The target is a DUF3426 domain-containing protein from unclassified Candidatus Omnitrophota.

Target sequence, possibly a single domain: MDFESFPDIENFQKLPHQVLIKGGVPSYESGKGAELRGIVINNIGNQIGQLRVHLVLFDENRIPVFSTSAVPEPSVLPQGGIGAFMFELKDYPKAIEDHYLYTSWRFQDE

Starting nanobody binder, numbered sequentially along the chain: QVQLQESGGGLVQPGGSLRLSCAASGRDFSTYDMGWFRQAPGKGREFVASIGAVYGSTDYTDSVKGRFTISRDNAKNTMYLQMNNLKPEDTATYYCARWKLFDSSGKFRLDAHWGQGTQVTVSS

The two are predicted to dock like this:
């Protein structure tokens, strides 16, 4: 099988993820910040690394008002592995109405 | 030391039912979230279902919603997966897992454990 039969590395990393996020129900209050925690699951056939969970927060007009990221623990996940993440954003001054979570990662040799 | 022991797997015809059990040794069973994962031949391990420690809140992968039910009995230190209307694509090794996000000192740290797996085969 040659490499022209597969997406390039950049496009492969942008495909719909089989790195699942579970939990992450936010608690947020205007002027006091946001807390969100959960797990990521490597639902892919290979080990992954350079794993980050990204958080975007939105106001009532669906305008993104803040973004950040966290490295799960552990940050290298074998097939079927679980990592924990937590966001604790204190003293955030803007009203927060919604959030979005996503992951970035790369395959990593075992 | 903590052990998770799955049981209840077997061979069943399409449309049949099985109930998996995951027995945990040790104390503090009620403080762990728990779940079931599965791995079919030639595929990666995938999430199936989870149940929360505090309210028993459940979550399921789409392909099993309406057919599988996860539950737990904290008095017996046991989690269950009731699998109804089984299909050939449900054939896999099923693993139980448990995890919590804070250690006994209150520090953020993943504390996760896995069972050895039990085989479920759905074949006519």
């Amino acid at each position: 099988m040659d490499f022209e039969s597969f997406p390039d590395i950049e496009n492969f990393q942008k495909l719909p993820h089989q790195v699942l996020i579970k939990g992450g129900v936010p608690s947020y209050e205007s002027g006091k910040g946001a807390e969100l925690r959960g797990i990521v699951i490597n639902n892919i056939g290979n080990q992954i690394g350079q794993l980050r969970v990204h958080l975007v927060l939105f106001d009532e007009n669906r305008i993104p008002v803040f973004s950040t990221s966290a490295v799960p623990e552990p940050s290298v996940l074998p097939q079927g592995g679980i990592g924990a993440f937590m966001f604790e954003l204190k003293d955030y001054p803007k009203a927060i109405e919604d959030h979005y979570l996503y992951t970035s990662w790369r395959f990593q040799d075992e | 030391q903590v052990q998770l022991q799955e049981s209840g797997g077997g061979l069943v015809q399409p449309g049949g039912s099985l109930r998996l059990s995951c027995a945990a040794s040790g104390r503090d069973f009620s403080t762990y979230d728990m779940g079931w994962f599965r791995q079919a031949p030639g595929k990666g391990r995938e999430f199936v279902a989870s149940i929360g420690a505090v309210y028993g809140s459940t979550d399921y992968t789409d392909s099993v919603k309406g057919r599988f039910t996860i539950s737990r009995d904290n008095a017996k230190n046991t989690m269950y997966l009731q699998m109804n209307n089984l299909k050939p694509e449900d054939t896999a090794t099923y693993y139980c897992a448990r995890w919590k996000l804070f250690d006994s000192s209150g520090k953020f740290r993943l504390d996760a454990h896995w069972g050895q797996g039990t085989q479920v085969t759905v074949s006519s």

All structures and binding changes described here were predicted by computation, not observed.

Introducing Ser50→Glu and Leu101→Met into the binder lowered its predicted affinity. In the parent, the best design so far, Ser50 of CDR2 had no steady contact, while Leu101 of CDR3 lay against target Arg37, Gly38 and Ala84. The candidate could not be placed reliably, leaving the cause unclear, and the starting design remained the parent.

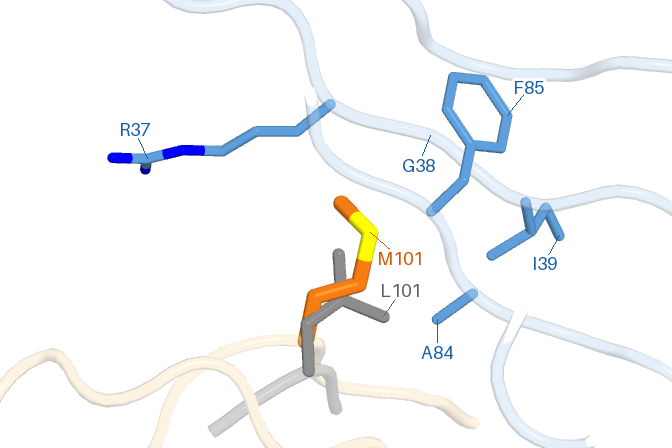
Leu101→Met near target Arg37, Gly38 and Ala84, with the old side chain gray, the new one orange and target residues blue. The close-ups each come from a single predicted structure, whose polar contacts are dashed; some don't hold up in repeat predictions, and the text doesn't count them.

The Asp59→Asn, Leu101→Val variant showed reduced predicted binding. Asp59 in CDR2 had formed a salt bridge with target Lys22, which neutral asparagine cannot reproduce, and valine has less reach than leucine. Either loss might have mattered, but no dependable pose emerged to distinguish them.

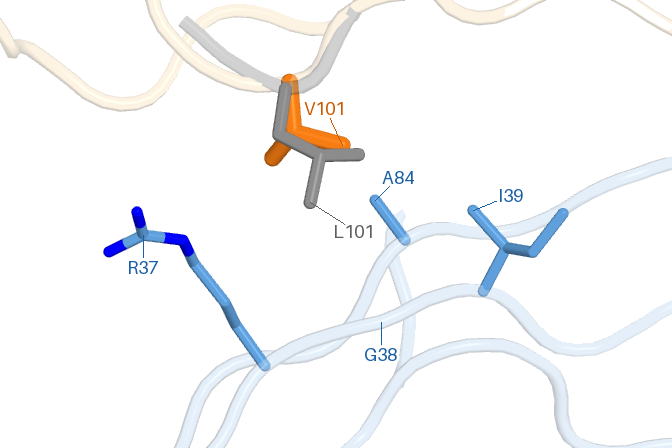
Leu101→Val, overlaid on the parent's pose, near target Arg37, Gly38 and Ala84.

Where Phe108→Tyr and Leu110→Tyr were made, modelled affinity slipped. These CDR3 residues had covered one target strand, Phe108 over Ala84, Phe85 and Met86, and Leu110 over Ile82, Gly83 and Ala84. The candidate's placement was uncertain, but added bulk and hydroxyl groups may have suited this nonpolar stretch poorly.

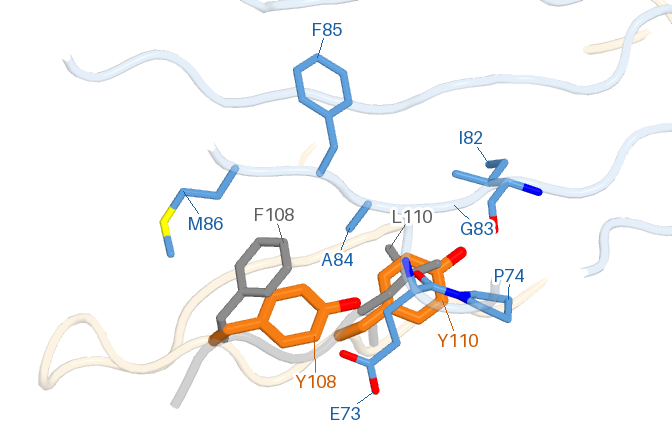
Phe108→Tyr and Leu110→Tyr, overlaid on the parent's pose, along target Ile82 to Met86.

Phe108→Val with Leu110→Met pushed predicted binding neither up nor down to any real degree. Val108 reached the same target residues as phenylalanine, suggesting that a ring was dispensable there. Met110 held only Ile82, while binder Leu101 gained target Ile39 and other contacts shifted. The parent was retained.

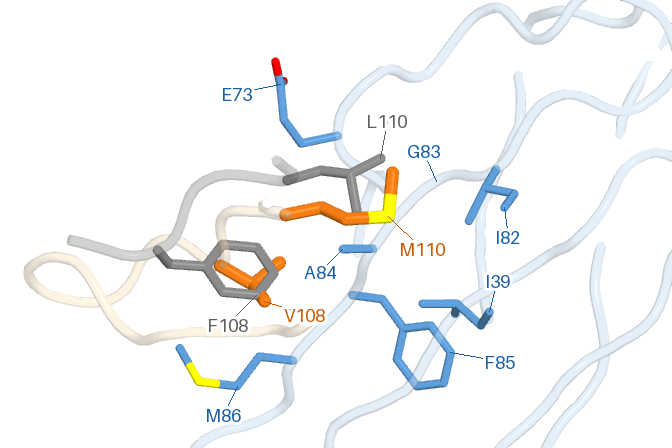
Phe108→Val and Leu110→Met beside target Ile82, Ala84, Phe85 and Met86.

In the Trp99→Ile, Leu101→Gln mutant, computed binding was diminished. Trp99 of CDR3 had spanned target Ile39 and Ile82. Shrinking it while placing a polar amide at 101 plausibly eroded the hydrophobic contact, although the resulting complex was too uncertain to show this.

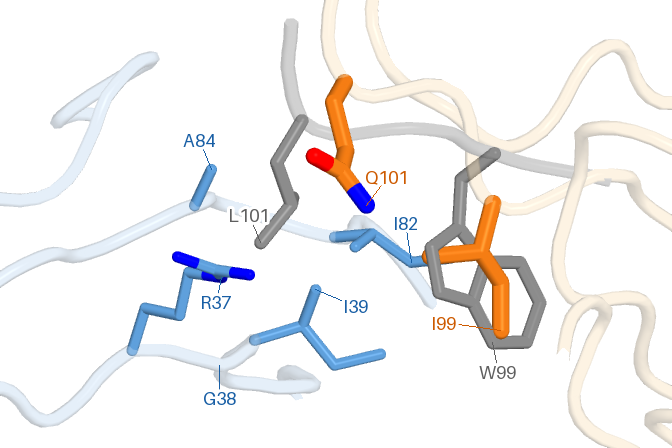
Trp99→Ile and Leu101→Gln, overlaid on the parent's pose, near target Arg37, Ile39 and Ile82.

Following Arg109→Gly and Leu110→Val, the complex was predicted to be less stable. Binder Arg109 had no steady target contact, but glycine could have loosened CDR3 just as its neighbor at 110 was shortened. Without a trustworthy pose, this remained conjecture.

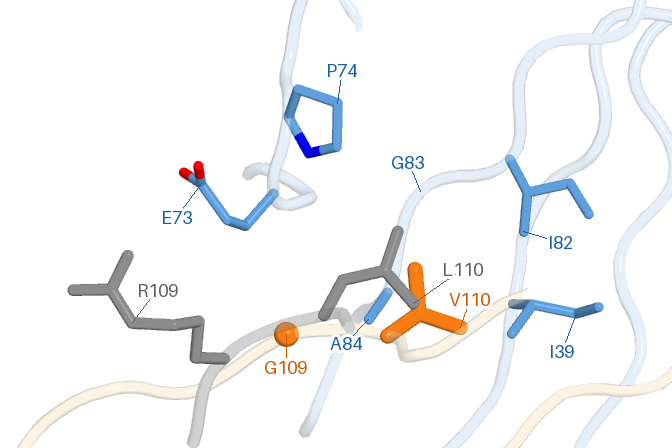
Arg109→Gly and Leu110→Val near target Glu73, Ile82 and Ala84.

Introducing Phe108→Ile and Ala112→Val raised predicted affinity. Ile108 kept the contacts with target Ala84, Phe85 and Met86, and Val112 grazed Ile82, where alanine had made no steady contact. Elsewhere, framework Arg45 formed a backbone hydrogen bond with target Gly80, and binder Leu101 reached Ile39. The branched side chains may have seated CDR3 more snugly, though neither could be credited alone. This candidate became the parent.

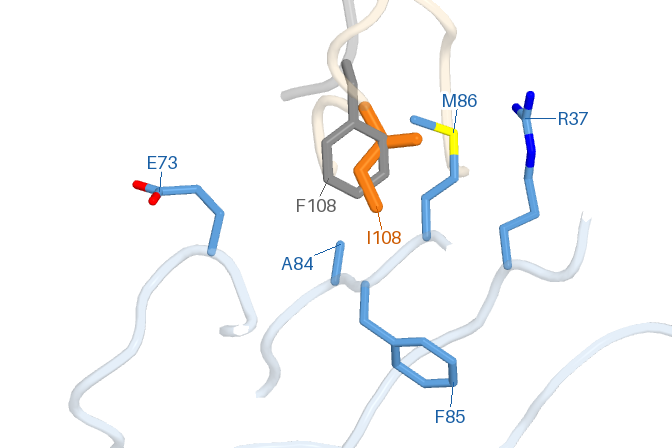
Phe108→Ile against target Ala84, Phe85 and Met86.

The Ile108→Glu, Leu110→Val variant showed sharply reduced predicted binding and could not be positioned with confidence. Glutamate brought a charge to the spot where isoleucine had covered target Ala84, Phe85 and Met86. The cost of stripping water from a carboxylate on that nonpolar surface was a likely contributor.

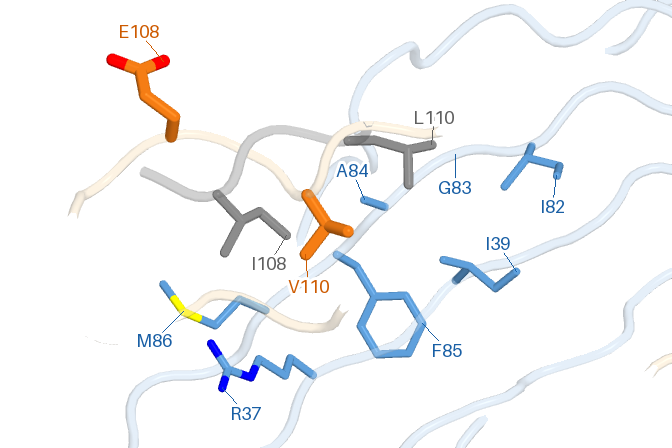
Ile108→Glu and Leu110→Val along target Ile82 to Met86.

Where Trp99→Asn, Gly106→Asp and Ile108→Val were combined, modelled affinity fell steeply, and no clear binding mode remained. Trp99 had rested on target Ile39, and Gly106 had brushed Met86. Since valine at 108 had been tolerated earlier, the polar replacements beside these hydrophobic residues were the likelier causes.

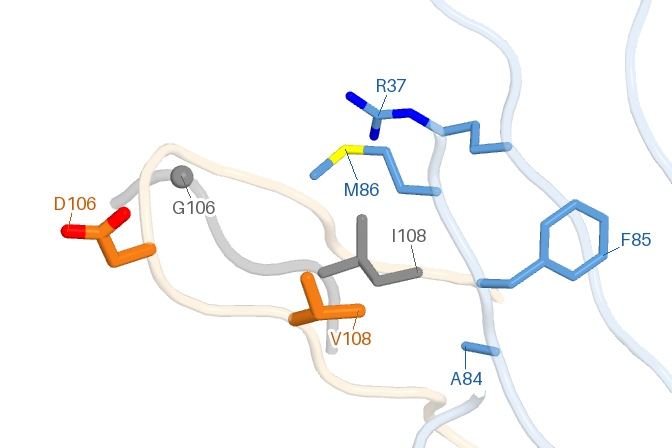
Gly106→Asp and Ile108→Val, overlaid on the parent's pose, near target Phe85 and Met86.

Together, Asp59→Ser, Ile108→Leu and Leu110→Phe pushed predicted binding far downward. Serine removed the charge that had paired with target Lys22, while the CDR3 substitutions reshaped the surface facing Ile82 through Met86. The pose was unreliable, so lost charge pairing could not be separated from possible crowding.

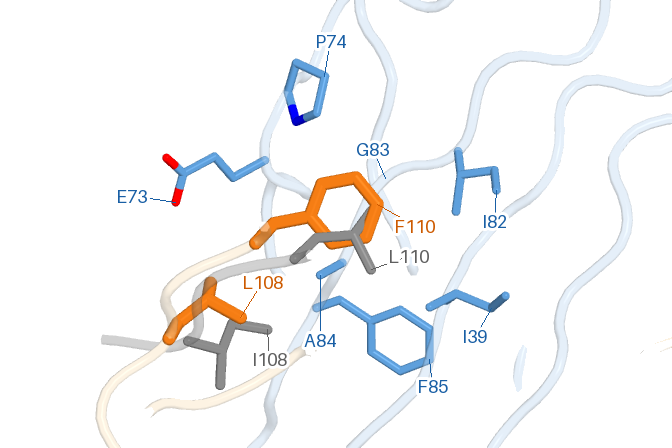
Ile108→Leu and Leu110→Phe near target Ile82, Gly83, Ala84 and Phe85.

In the Trp99→Pro, Leu101→Thr, Leu110→Ile mutant, computed binding was greatly diminished. The original residues had together covered target Arg37 to Ile39 and Ile82 to Ala84. Proline removed the broad indole ring and constrained the backbone, and threonine offered less nonpolar surface, which may explain why no convincing complex was found.

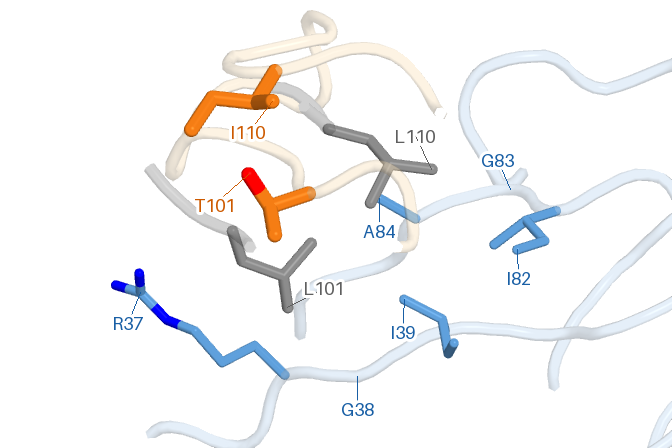
Leu101→Thr and Leu110→Ile, overlaid on the parent's pose, near target Arg37, Ile39 and Ile82.

Following Tyr55→Gly, Leu101→Met and Asp103→Val, the complex was predicted to be more stable. Asp103 in CDR3 had formed a salt bridge with target Arg37 but also sat close to the like-charged Glu35. Valine gave up both interactions and settled against Met86, so relief of repulsion and new hydrophobic contact may have outweighed the lost bridge. Met101 touched Arg37 and Ala84 but not Gly38 or Ile39, and CDR2 position 55 made no steady contact before or after. All three substitutions entered the new parent.

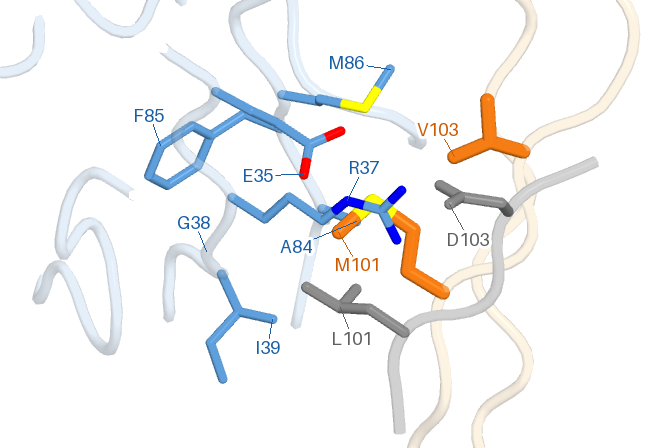
Leu101→Met and Asp103→Val near target Glu35, Arg37, Ala84 and Met86.

Introducing Arg109→Thr and Leu110→Val left predicted affinity about the same. Val110 preserved leucine's contacts with target Ile82, Gly83 and Ala84, while Thr109 only skimmed Glu73 and Ala84. Valine could therefore serve at 110 in this setting, suggesting that its earlier losses had depended on the accompanying substitutions. The parent stood.

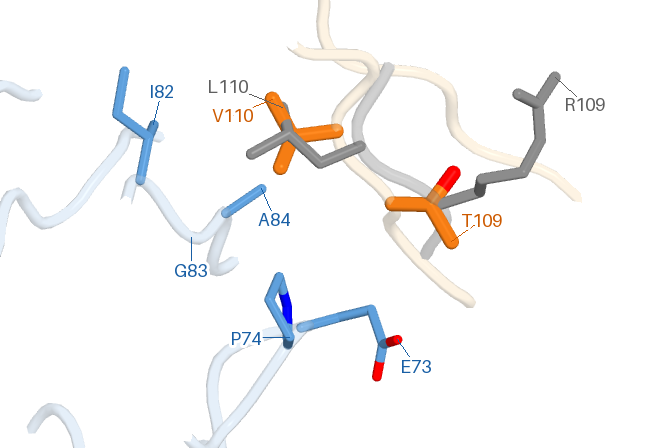
Arg109→Thr and Leu110→Val near target Glu73, Ile82, Gly83 and Ala84.

The Ile108→Val, Arg109→Ser, Leu110→Trp variant showed much weaker predicted binding, with no well-defined pose. Smaller residues had already been accepted at 108 and 109, so suspicion fell on tryptophan. Its large, rigid ring may not have fitted where leucine had lain close to the target backbone at Gly83.

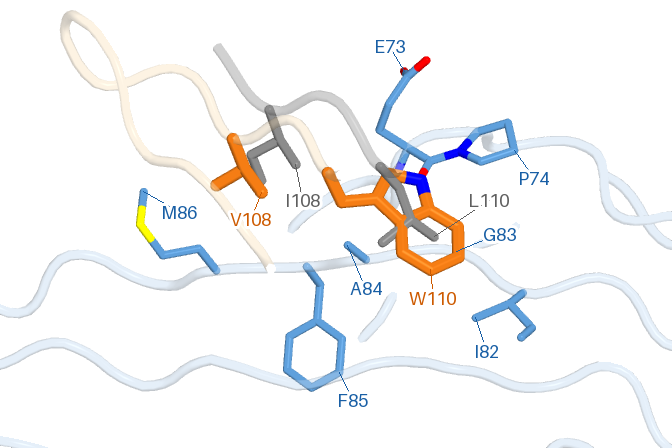
Ile108→Val and Leu110→Trp along target Ile82 to Met86.

Where Ser50→Glu and Ser57→Thr were made in CDR2, modelled affinity climbed. Unlike serine, Glu50 reached target Lys22, lying against it and forming a salt bridge. Binder Asp59 lost some packing there but kept its own bridge, giving the lysine two acidic partners. Position 57 had no steady contact in either form, making Glu50 the likelier source of the gain. The candidate became the parent, now carrying both Glu50 and Met101, a pair that had fared poorly in the starting design; the contacts did not explain that difference.

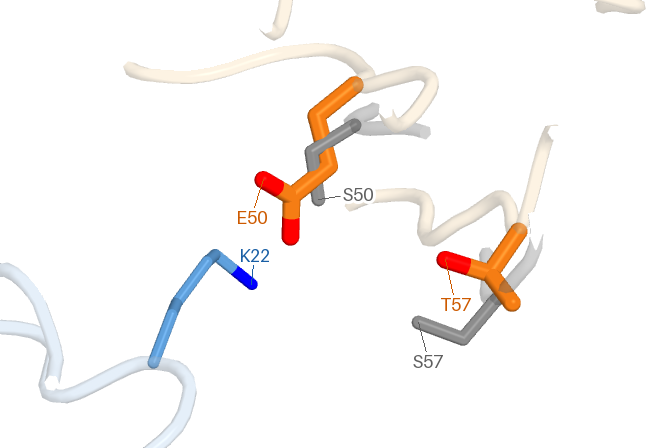
Ser50→Glu and Ser57→Thr with target Lys22.

Met101→Pro, Arg109→Ile and Leu110→Tyr drove predicted binding steeply downward. In this parent, Met101 had stretched across target Arg37, Gly38, Ile39 and Ala84. Proline lacked that reach and could have distorted CDR3, while tyrosine again placed a ring at 110. The uncertain pose left their separate effects unknown.

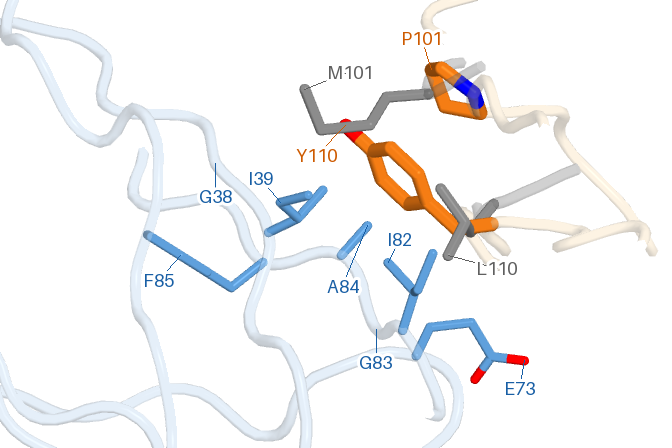
Met101→Pro and Leu110→Tyr, overlaid on the parent's pose, near target Gly38, Ile39 and Ile82.

In the Met101→Leu, Ile108→Phe mutant, which restored two starting residues, computed binding was diminished. Leu101 retained only target Arg37, whereas Phe108 kept isoleucine's contacts and added Glu73. Leucine had reached further in earlier designs, so the loss may have reflected how the pair fitted within the altered loop.

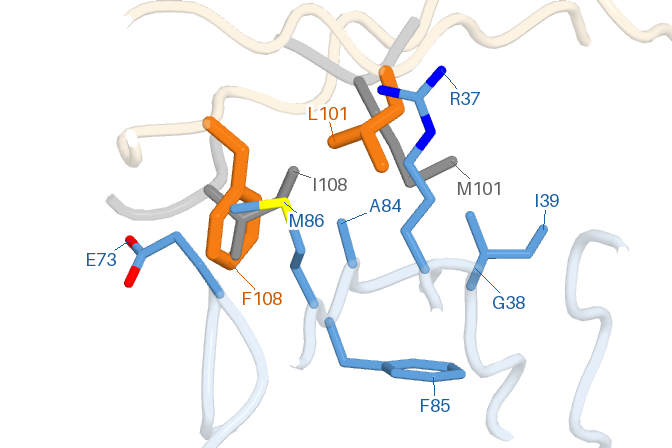
Met101→Leu and Ile108→Phe near target Arg37, Glu73, Ala84 and Met86.

Following Trp99→Ile and Leu110→Val, the complex was predicted to be far less stable. Ile99 still touched target Ile39 and Ile82, and Val110 still touched Ile82, Gly83 and Ala84, although Val112 replaced framework Trp114 against Ile82. These contacts did not account for so large a drop. Because Val110 had been tolerated before, the missing bulk of tryptophan was the more probable cause.

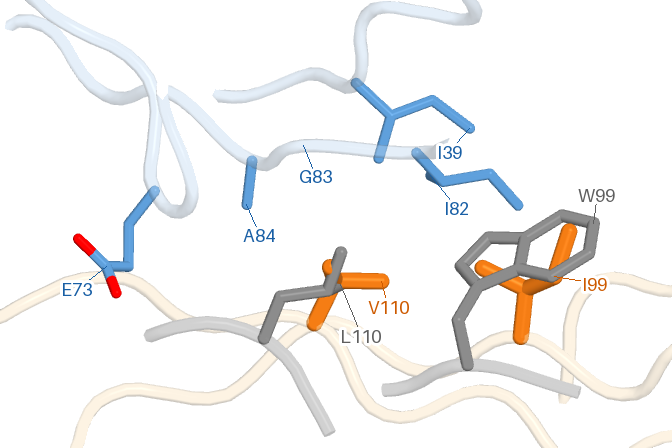
Trp99→Ile and Leu110→Val against target Ile39, Ile82 and Ala84.

Introducing Glu50→Ser, Met101→Ile and Arg109→Lys lowered predicted affinity. Ile101 kept all of methionine's target contacts, and Lys109 remained peripheral, just grazing Ala84. Ser50, however, lost both the packing and the salt bridge with target Lys22, supporting the inference that glutamate had been useful there.

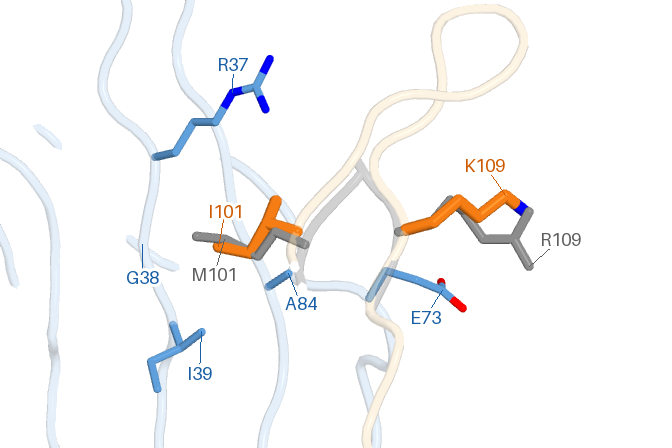
Met101→Ile and Arg109→Lys near target Arg37, Ile39, Glu73 and Ala84.

The best design overall was thus the last parent, carrying Ser50→Glu, Tyr55→Gly, Ser57→Thr, Leu101→Met, Asp103→Val, Phe108→Ile and Ala112→Val. Its interface was modelled with confidence, and its predicted binding was far better than that of the starting design.

Final sequence: QVQLQESGGGLVQPGGSLRLSCAASGRDFSTYDMGWFRQAPGKGREFVAEIGAVGGTTDYTDSVKGRFTISRDNAKNTMYLQMNNLKPEDTATYYCARWKMFVSSGKIRLDVHWGQGTQVTVSS

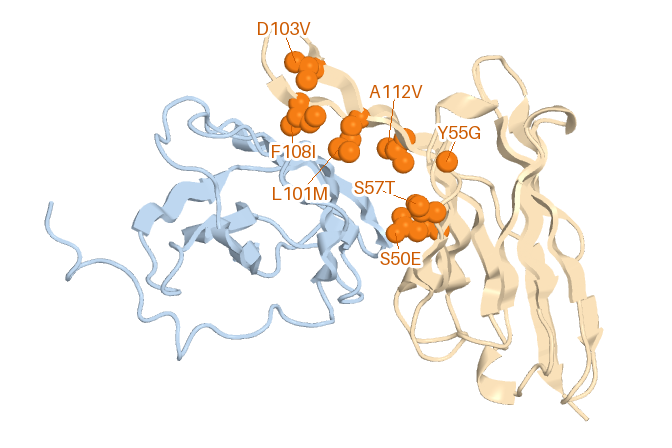
The final complex, with the target pale blue, the binder pale orange and side chains differing from the start as orange spheres.

For this target, the predictions favored a hydrophobic CDR3 laid across the strands bearing Arg37 to Ile39 and Ile82 to Met86. The preferred binder residues were a broad tryptophan at 99, a flexible nonpolar methionine at 101, valine at 103 against target Met86, and aliphatic side chains at 108 and 110, with isoleucine and leucine in the best design. In CDR2, acids at 50 and 59 complemented target Lys22. Framework Phe37, Arg45, Phe47 and Trp114, never varied, completed the interface, with Phe47 covering target Leu20, Lys22 and Ile41 and hydrogen bonding to Asn43 through the backbone.

Every candidate that replaced Trp99, put an aromatic ring at 110, introduced a polar residue at 101 or 108, placed proline in CDR3 or removed an acid facing Lys22 was predicted to bind more weakly. Because substitutions always came in groups, these were patterns to avoid rather than proven individual effects. Overall, the predictions favored close nonpolar packing along the target's strands, with negative charge placed beside Lys22 and away from Glu35.